# Mutating a nanobody against nucleoside diphosphate kinase

The target was nucleoside diphosphate kinase.

Target sequence: MEKTFLMVKPDGVQRNLIGEIVSRFEKKGFQLAGAKLMSIPTELAEQHYGEHKERPFFGELVEFITSGPVFAMVWQGENVISTARLMMGATNPKDALPGTIRGDFGVTVGKNIIHGSDSPESAVREIGLFFKETELVEYTKLVNEWIY

Starting nanobody, numbered sequentially along the chain: EVQLVESGGGVVQPGGSLRLSCAASGFILSSSHLHWVRQAPGKGPEWVSSISRSGKYKLYADSVKGRFTISRDNSKNTLYLQMNSLRPEDTALYYCARTAIFYVDPDESTIIFEYSSQGTLVTVSS

A model of the two together, with the target as the first chain:
């Protein structure tokens, strides 16, 4: 079963959107495999954005994501990576459709609430960066026979 | 009203030094990522250097690494660019800028700079 990394960014946490976001993914039928509220250490943020370390915006990325707590999550389900990104909406909230997280709650591209892995490769890397194996929980979700 | 005003440009010989300043008014510099961008005659804008809000992250274009140093003094609301070992190809109009638009998606991360001033001219010639 495919897994993705999702993260409510500092703006989403400050705006009290964790519960709303978790509820949307639960109601969609995805299985939560891990979740934690954390302050991202600077070293971890630099690793997460490491491919951008020579770009003009690198410092802005790192300083934003470390400016407050985040809510990191691992979700699993069929096509969860692509489906979660559809549920998040377009990167710029002004272009995100109503019914998506960014369309319903976002205003500006710099405060766009949530991050989600964009590929299976990115999901594996980001899950490994943010979660230890002991922080992920394997369990049988009994309602899967009603979803799939 | 938000303003960025550059100063410190001038004419110098190759190998010389200049220190550019950028004074801000109408906003607090500590709330912004700041950049230097230059434009040589007949060419498009070229990013030169960036400094993060805290000053911890300082980035330079390859063409200026080792010769230029960006800094900020948030108590004076001022951005600086120390330019050493100047070359004729450094001749340009230099602008300070703040980030106007920033895309947070790693695959689409792009900065649109906000320029609010006329720049300061640096000419490197013998």
């Amino acid at each position: 079963m495919e897994k993705t990394f999702l993260m409510v960014k500092p703006d989403g946490v400050q705006r009290n959107l964790i519960g709303e976001i978790v509820s949307r993914f639960e109601k969609k039928g995805f299985q939560l495999a891990g979740a934690k509220l954390m302050s991202i250490p600077t070293e971890l943020a630099e690793q997460h954005y490491g491919e951008h370390k020579e770009r003009p915006f690198f410092g802005e990325l790192v300083e934003f994501i470390t400016s407050g707590p985040v809510f990191a999550m691992v979700w699993q389900g069929e096509n969860v990576i692509s489906t979660a990104r559809l549920m998040m909406g377009a990167t710029n909230p002004k272009d995100a459709l109503p019914g998506t997280i960014r369309g319903d709650f976002g205003v500006t591209v710099g405060k766009n609430i949530i991050h989600g892995s964009d590929s299976p490769e990115s999901a594996v890397r980001e899950i490994g960066l943010f979660f230890k194996e002991t922080e992920l929980v394997e369990y049988t979700k009994l309602v899967n026979e009603w979803i799939y | 009203e938000v303003q960025l005003v550059e100063s410190g440009g001038g004419v110098v010989q190759p190998g010389g030094s200049l220190r550019l300043s950028c004074a801000a008014s109408g906003f607090i510099l500590s709330s912004s990522h700041l950049h230097w961008v230059r434009q040589a005659p007949g060419k498009g804008p070229e990013w030169v250097s960036s400094i993060s809000r805290s000053g911890k992250y300082k980035l330079y274009a390859d063409s200026v690494k080792g010769r230029f140093t960006i800094s900020r003094d948030n108590s004076k609301n001022t951005l600086y660019l120390q330019m050493n070992s100047l070359r004729p190809e450094d001749t340009a109009l230099y602008y300070c800028a703040r980030t106007a638009i920033f895309y947070v998606d790693p695959d689409e991360s792009t900065i649109i700079f906000e320029y609010s001033s006329q720049g300061t001219l640096v000419t490197v010639s013998s």

All structures and binding effects described here were computed rather than measured.

1. H33->G + R53->K + S109->G was worth a look, because it improved predicted binding over the starting design. H33 had rested against target G59 and E60, whereas G33 made a backbone hydrogen bond to E60, perhaps because losing the ring allowed a closer approach. K53 kept the backbone bond to target E63, and G109 only grazed target R55 and F57. All three mutations were carried forward as the reference.

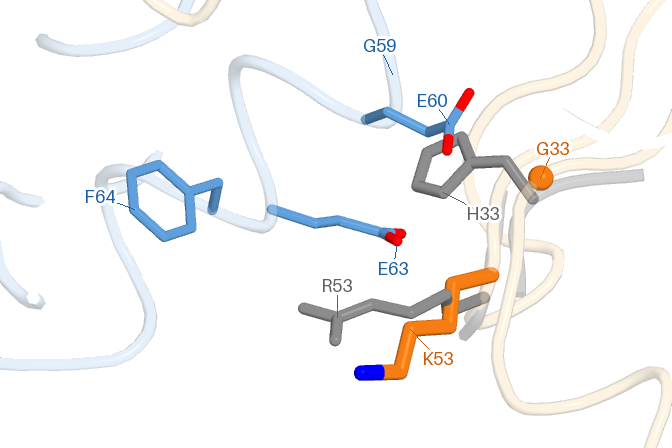
H33->G + R53->K near target G59, E60 and E63, with old side chains gray, new ones orange and target residues blue. Dashes in these pictures mark polar contacts in a single prediction; only those that persist from model to model count as bonds in the text.

2. Given G33->Y + V104->Q, predicted binding dropped. Y33 hydrogen-bonded to the backbone of target P56 and G59 instead of to E60. Q104 exchanged a hydrophobic contact with target L61 for hydrogen bonds to target K9 and G110. Elsewhere, binder S50 and L59 lost their packing, and binder D62 neared the like-charged target E54, so the new bonds may have cost the wider fit. The reference stood.

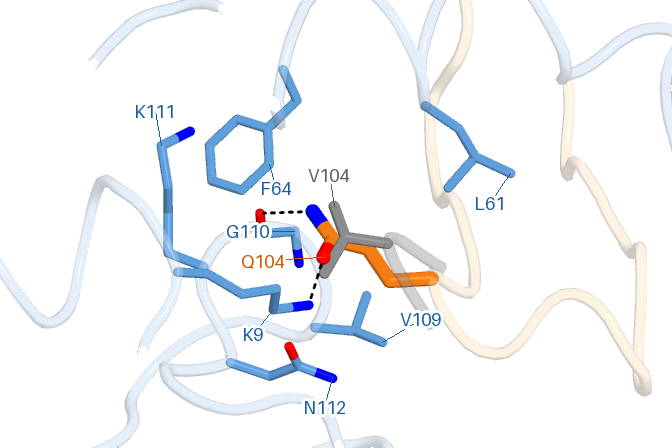
V104->Q among target K9, L61, F64 and G110.

3. The binder with S54->V + Y103->F was expected to bind less avidly than the reference and was set aside. Valine kept the backbone bond to target E63 but could not replace the bond from serine's hydroxyl. F103 still met target V109 and added T91, while binder I111 left target P56. The missing serine hydroxyl was a plausible cause, though it was not isolated.

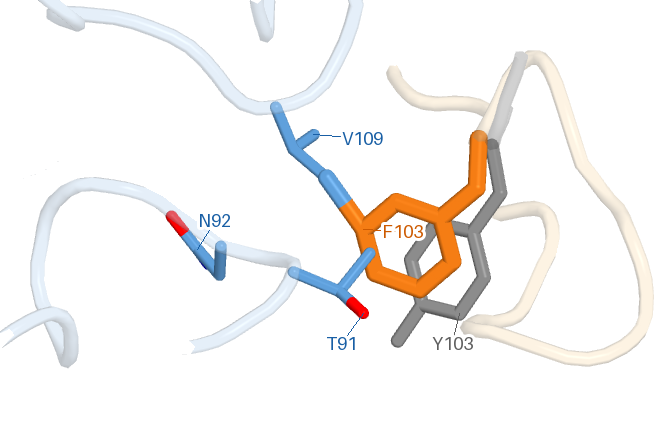
Y103->F beside target T91, N92 and V109.

4. When introduced into the reference, T99->R + P106->L impaired modelled binding, and neither was kept. T99 had hydrogen-bonded to target E60. Arginine, despite its complementary charge, found no lasting partner, possibly being too long for the site. L106 preserved the backbone bond to target H52 but lost proline's contact with target Y49.

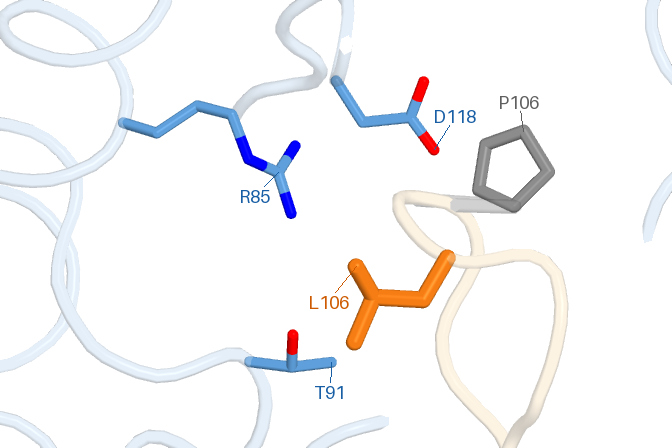
P106->L with target R85, T91 and D118, the old binder overlaid on the new pose.

5. When it came to S52->V + T110->V, predicted binding got far worse, and the reference held. S52 had sat against target G59 and hydrogen-bonded to target E63, while T110 only brushed target F57. The variant could not be placed reliably, but the old contacts suggested that branched, nonpolar valine was a poor substitute at position 52.

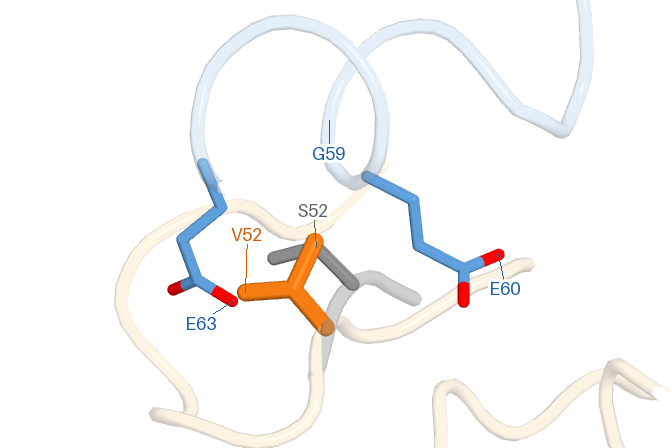
S52->V near target G59, E60 and E63.

6. The S50->D + S52->K + Y57->D variant lost much of its predicted affinity and was discarded. The serines had touched target P56, G59 and E63. Binder Y57 had hydrogen-bonded to target E46 and covered target F58, G59, V62 and E63. No dependable binding geometry emerged, perhaps because charged groups are costly to bury where neutral ones had fitted.

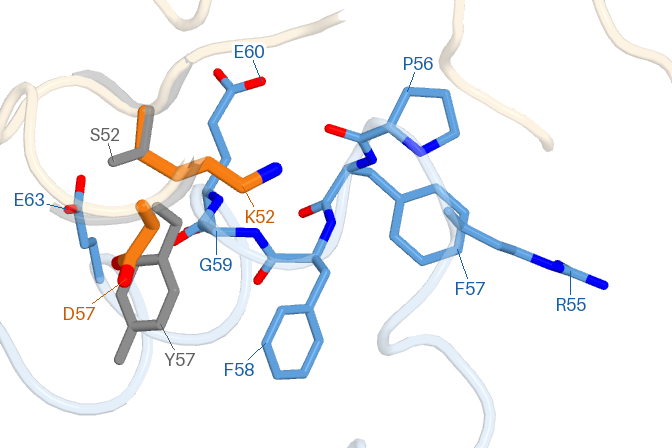
Y57->D + S52->K near target F58, G59 and E63, the variant overlaid on the reference pose.

7. Y57->Q + V104->K + D107->K merited a look, because it severely impaired computed binding. It removed the tyrosine's broad packing surface, the valine lying against target L61, and the aspartate that formed a salt bridge with target R85. With the variant's placement uncertain, these losses could not be separated. The reference was unchanged.

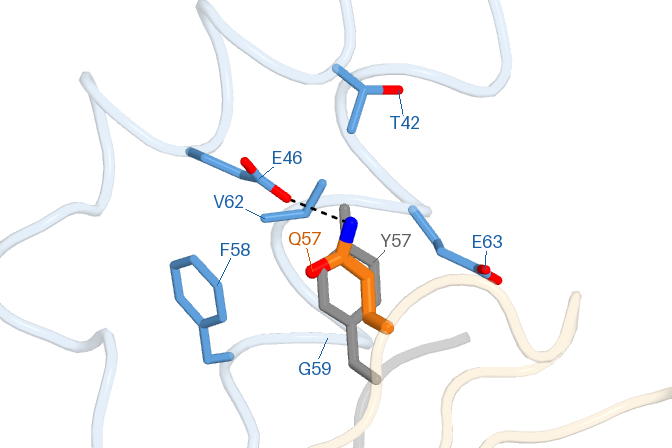
Y57->Q among target E46, F58, V62 and E63.

8. With Y57->I + T99->I + F102->M, predicted binding fell steeply, and the reference stayed. Isoleucine side chains cannot supply the hydrogen bonds that Y57 and T99 had made to target E46 and E60, while F102 had only skimmed target V109. The modelled complex was unreliable, but hydrophobic bulk alone seemed insufficient here.

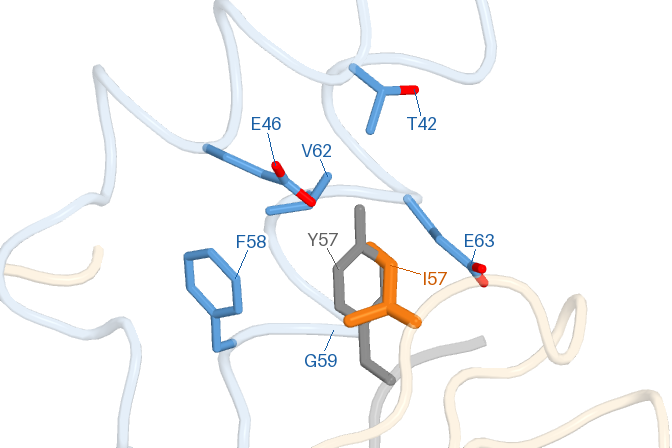
Y57->I beside target T42, E46, F58 and V62.

9. The binder carrying S50->E + T99->A + D107->N was expected to bind far less avidly and was dropped. Glutamate put a charge where serine had met target P56, alanine lacked the hydroxyl for target E60, and asparagine lacked the charge for target R85. Repulsion from this acidic surface was possible, but there was no trustworthy structure to check.

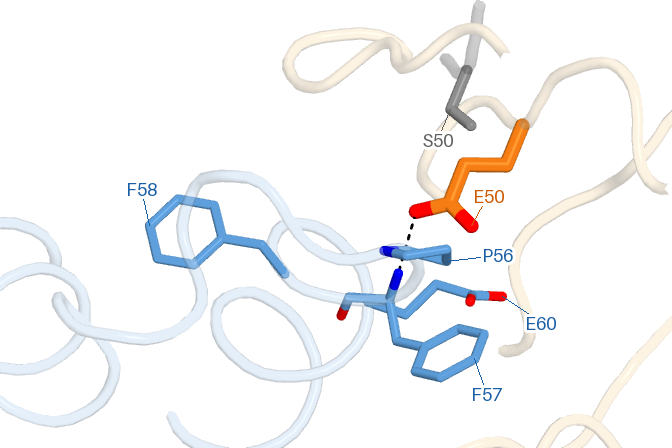
S50->E near target P56, F57 and E60.

10. Once introduced, S52->D + D107->S greatly weakened predicted binding, leaving the reference in place. Again no clear binding mode appeared. Aspartate at 52 would probably have repelled target E63, the serine's former partner, and S107 could not form a salt bridge with target R85.

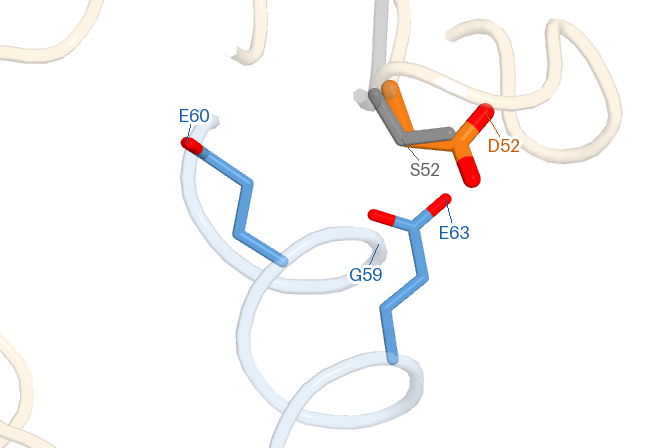
S52->D beside target G59, E60 and E63.

11. As for S52->N + F102->V + V104->I, computed binding got much worse, and the variant was rejected. Its position on the target was unresolved. Asparagine can donate hydrogen bonds but may have been too large for serine's place by target G59 and E63. Reshaping the loop residues near target V109 and L61 could also have contributed.

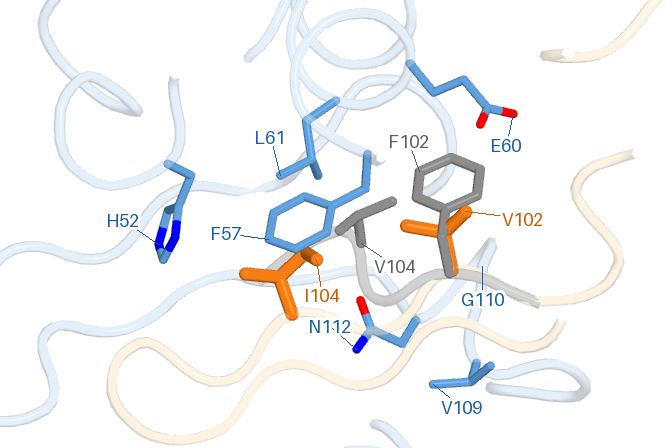
V104->I + F102->V near target F57, L61 and V109, the variant overlaid on the reference pose.

12. The D107->P + E108->H variant gained predicted affinity and became the reference. D107 had paired with target R85 but also lain near the negative target D118. Proline only lightly touched target E51, H52 and D118, and H108 grazed H52 where glutamate had lacked a stable partner. Binder F102 now met target F57, and binder D105 hydrogen-bonded to target T91. Shedding two negative charges near an acidic patch may have outweighed the lost salt bridge.

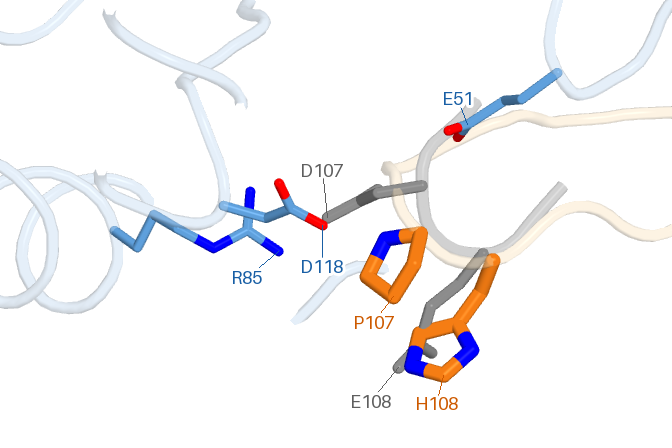
D107->P + E108->H with target E51, R85 and D118.

13. K53->P + P106->G deserved a look, because it strengthened modelled binding. P53 traded a backbone bond to target E63 for packing against target E60. P106 had leaned on target H115 in the reference, whereas G106 made a backbone bond to target H52, perhaps helped by glycine's flexibility. Binder H35 and L59 gained contacts with target P56 and R55, although binder K65 lost a salt bridge to target E54. This variant became the reference.

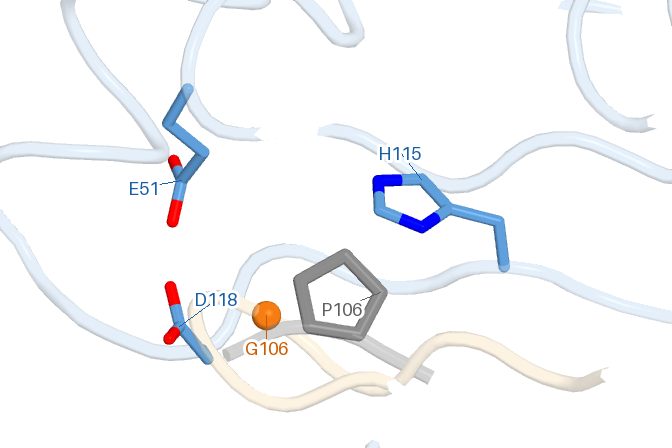
P106->G near target E51, H115 and D118.

14. Given S32->K + P107->N, predicted binding stayed about level, so the reference was retained. Lysine, like serine, hardly reached target E60. N107 replaced proline's glancing contacts with a backbone bond to target E51, a reminder that an extra hydrogen bond need not bring a net gain.

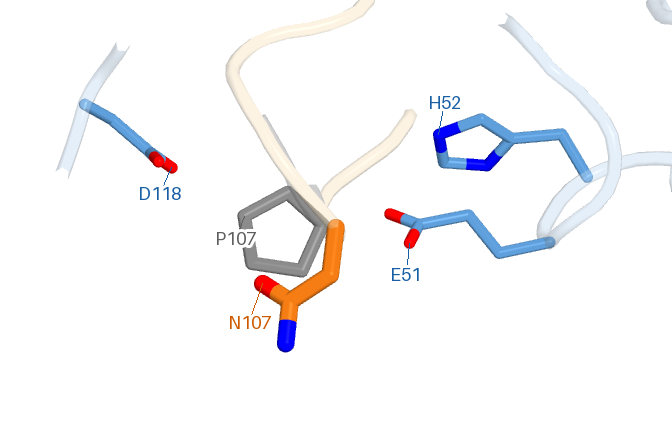
P107->N beside target E51, H52 and D118.

15. The binder with P53->H + F102->H + G109->M was expected to bind far less avidly than the reference. H53 regained the backbone bond to target E63, but H102 kept only target L61 from phenylalanine's contacts with F57, E60 and L61. M109 swapped a backbone bond to target R55 for packing against target H52, F57 and L61. Binder V104, G106 and I111 all lost contacts, suggesting that the loop had been displaced.

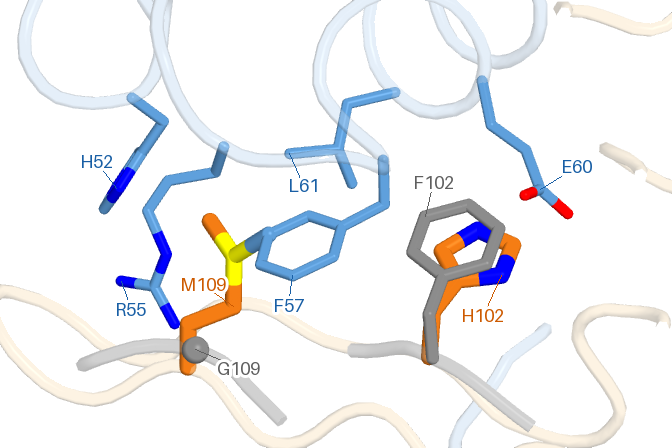
F102->H + G109->M among target H52, R55, F57, E60 and L61.

The best design was variant 13, predicted to bind far better than the start through a confidently modelled interface. It carried H33->G + R53->P + P106->G + D107->P + E108->H + S109->G.

Final sequence: EVQLVESGGGVVQPGGSLRLSCAASGFILSSSGLHWVRQAPGKGPEWVSSISPSGKYKLYADSVKGRFTISRDNSKNTLYLQMNSLRPEDTALYYCARTAIFYVDGPHGTIIFEYSSQGTLVTVSS

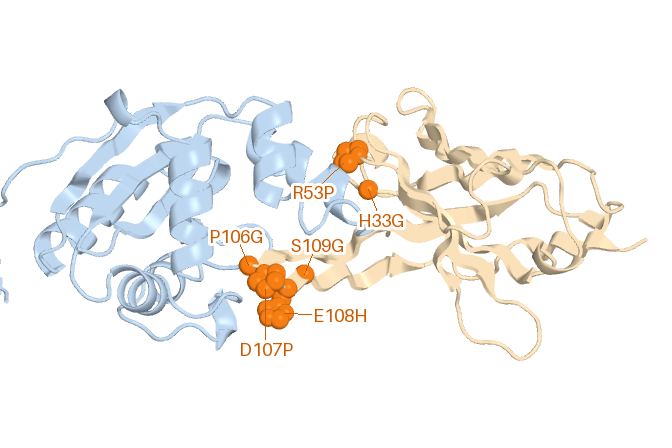
The final complex, with the target pale blue, the binder pale orange and side chains differing from the start as orange spheres.

The predictions favored neutral hydroxyl groups facing the target's glutamates: binder S52 and S54 at E63, T99 at E60, and Y57 at E46, with its ring covering the neighboring helix. They also favored hydrophobic binder residues W47, F102, V104 and I111 over target P56, F57 and L61. Glycines at binder 33, 106 and 109 supplied backbone hydrogen bonds, and binder D105 paired with target R85.

Every variant that replaced binder S50, S52, Y57, T99, F102 or V104 fared worse. The predictions also leaned against bulk at binder 33, 106 and 109, and against the acidic pair at 107 and 108. Because mutations always came in groups, each single-position preference remained an inference.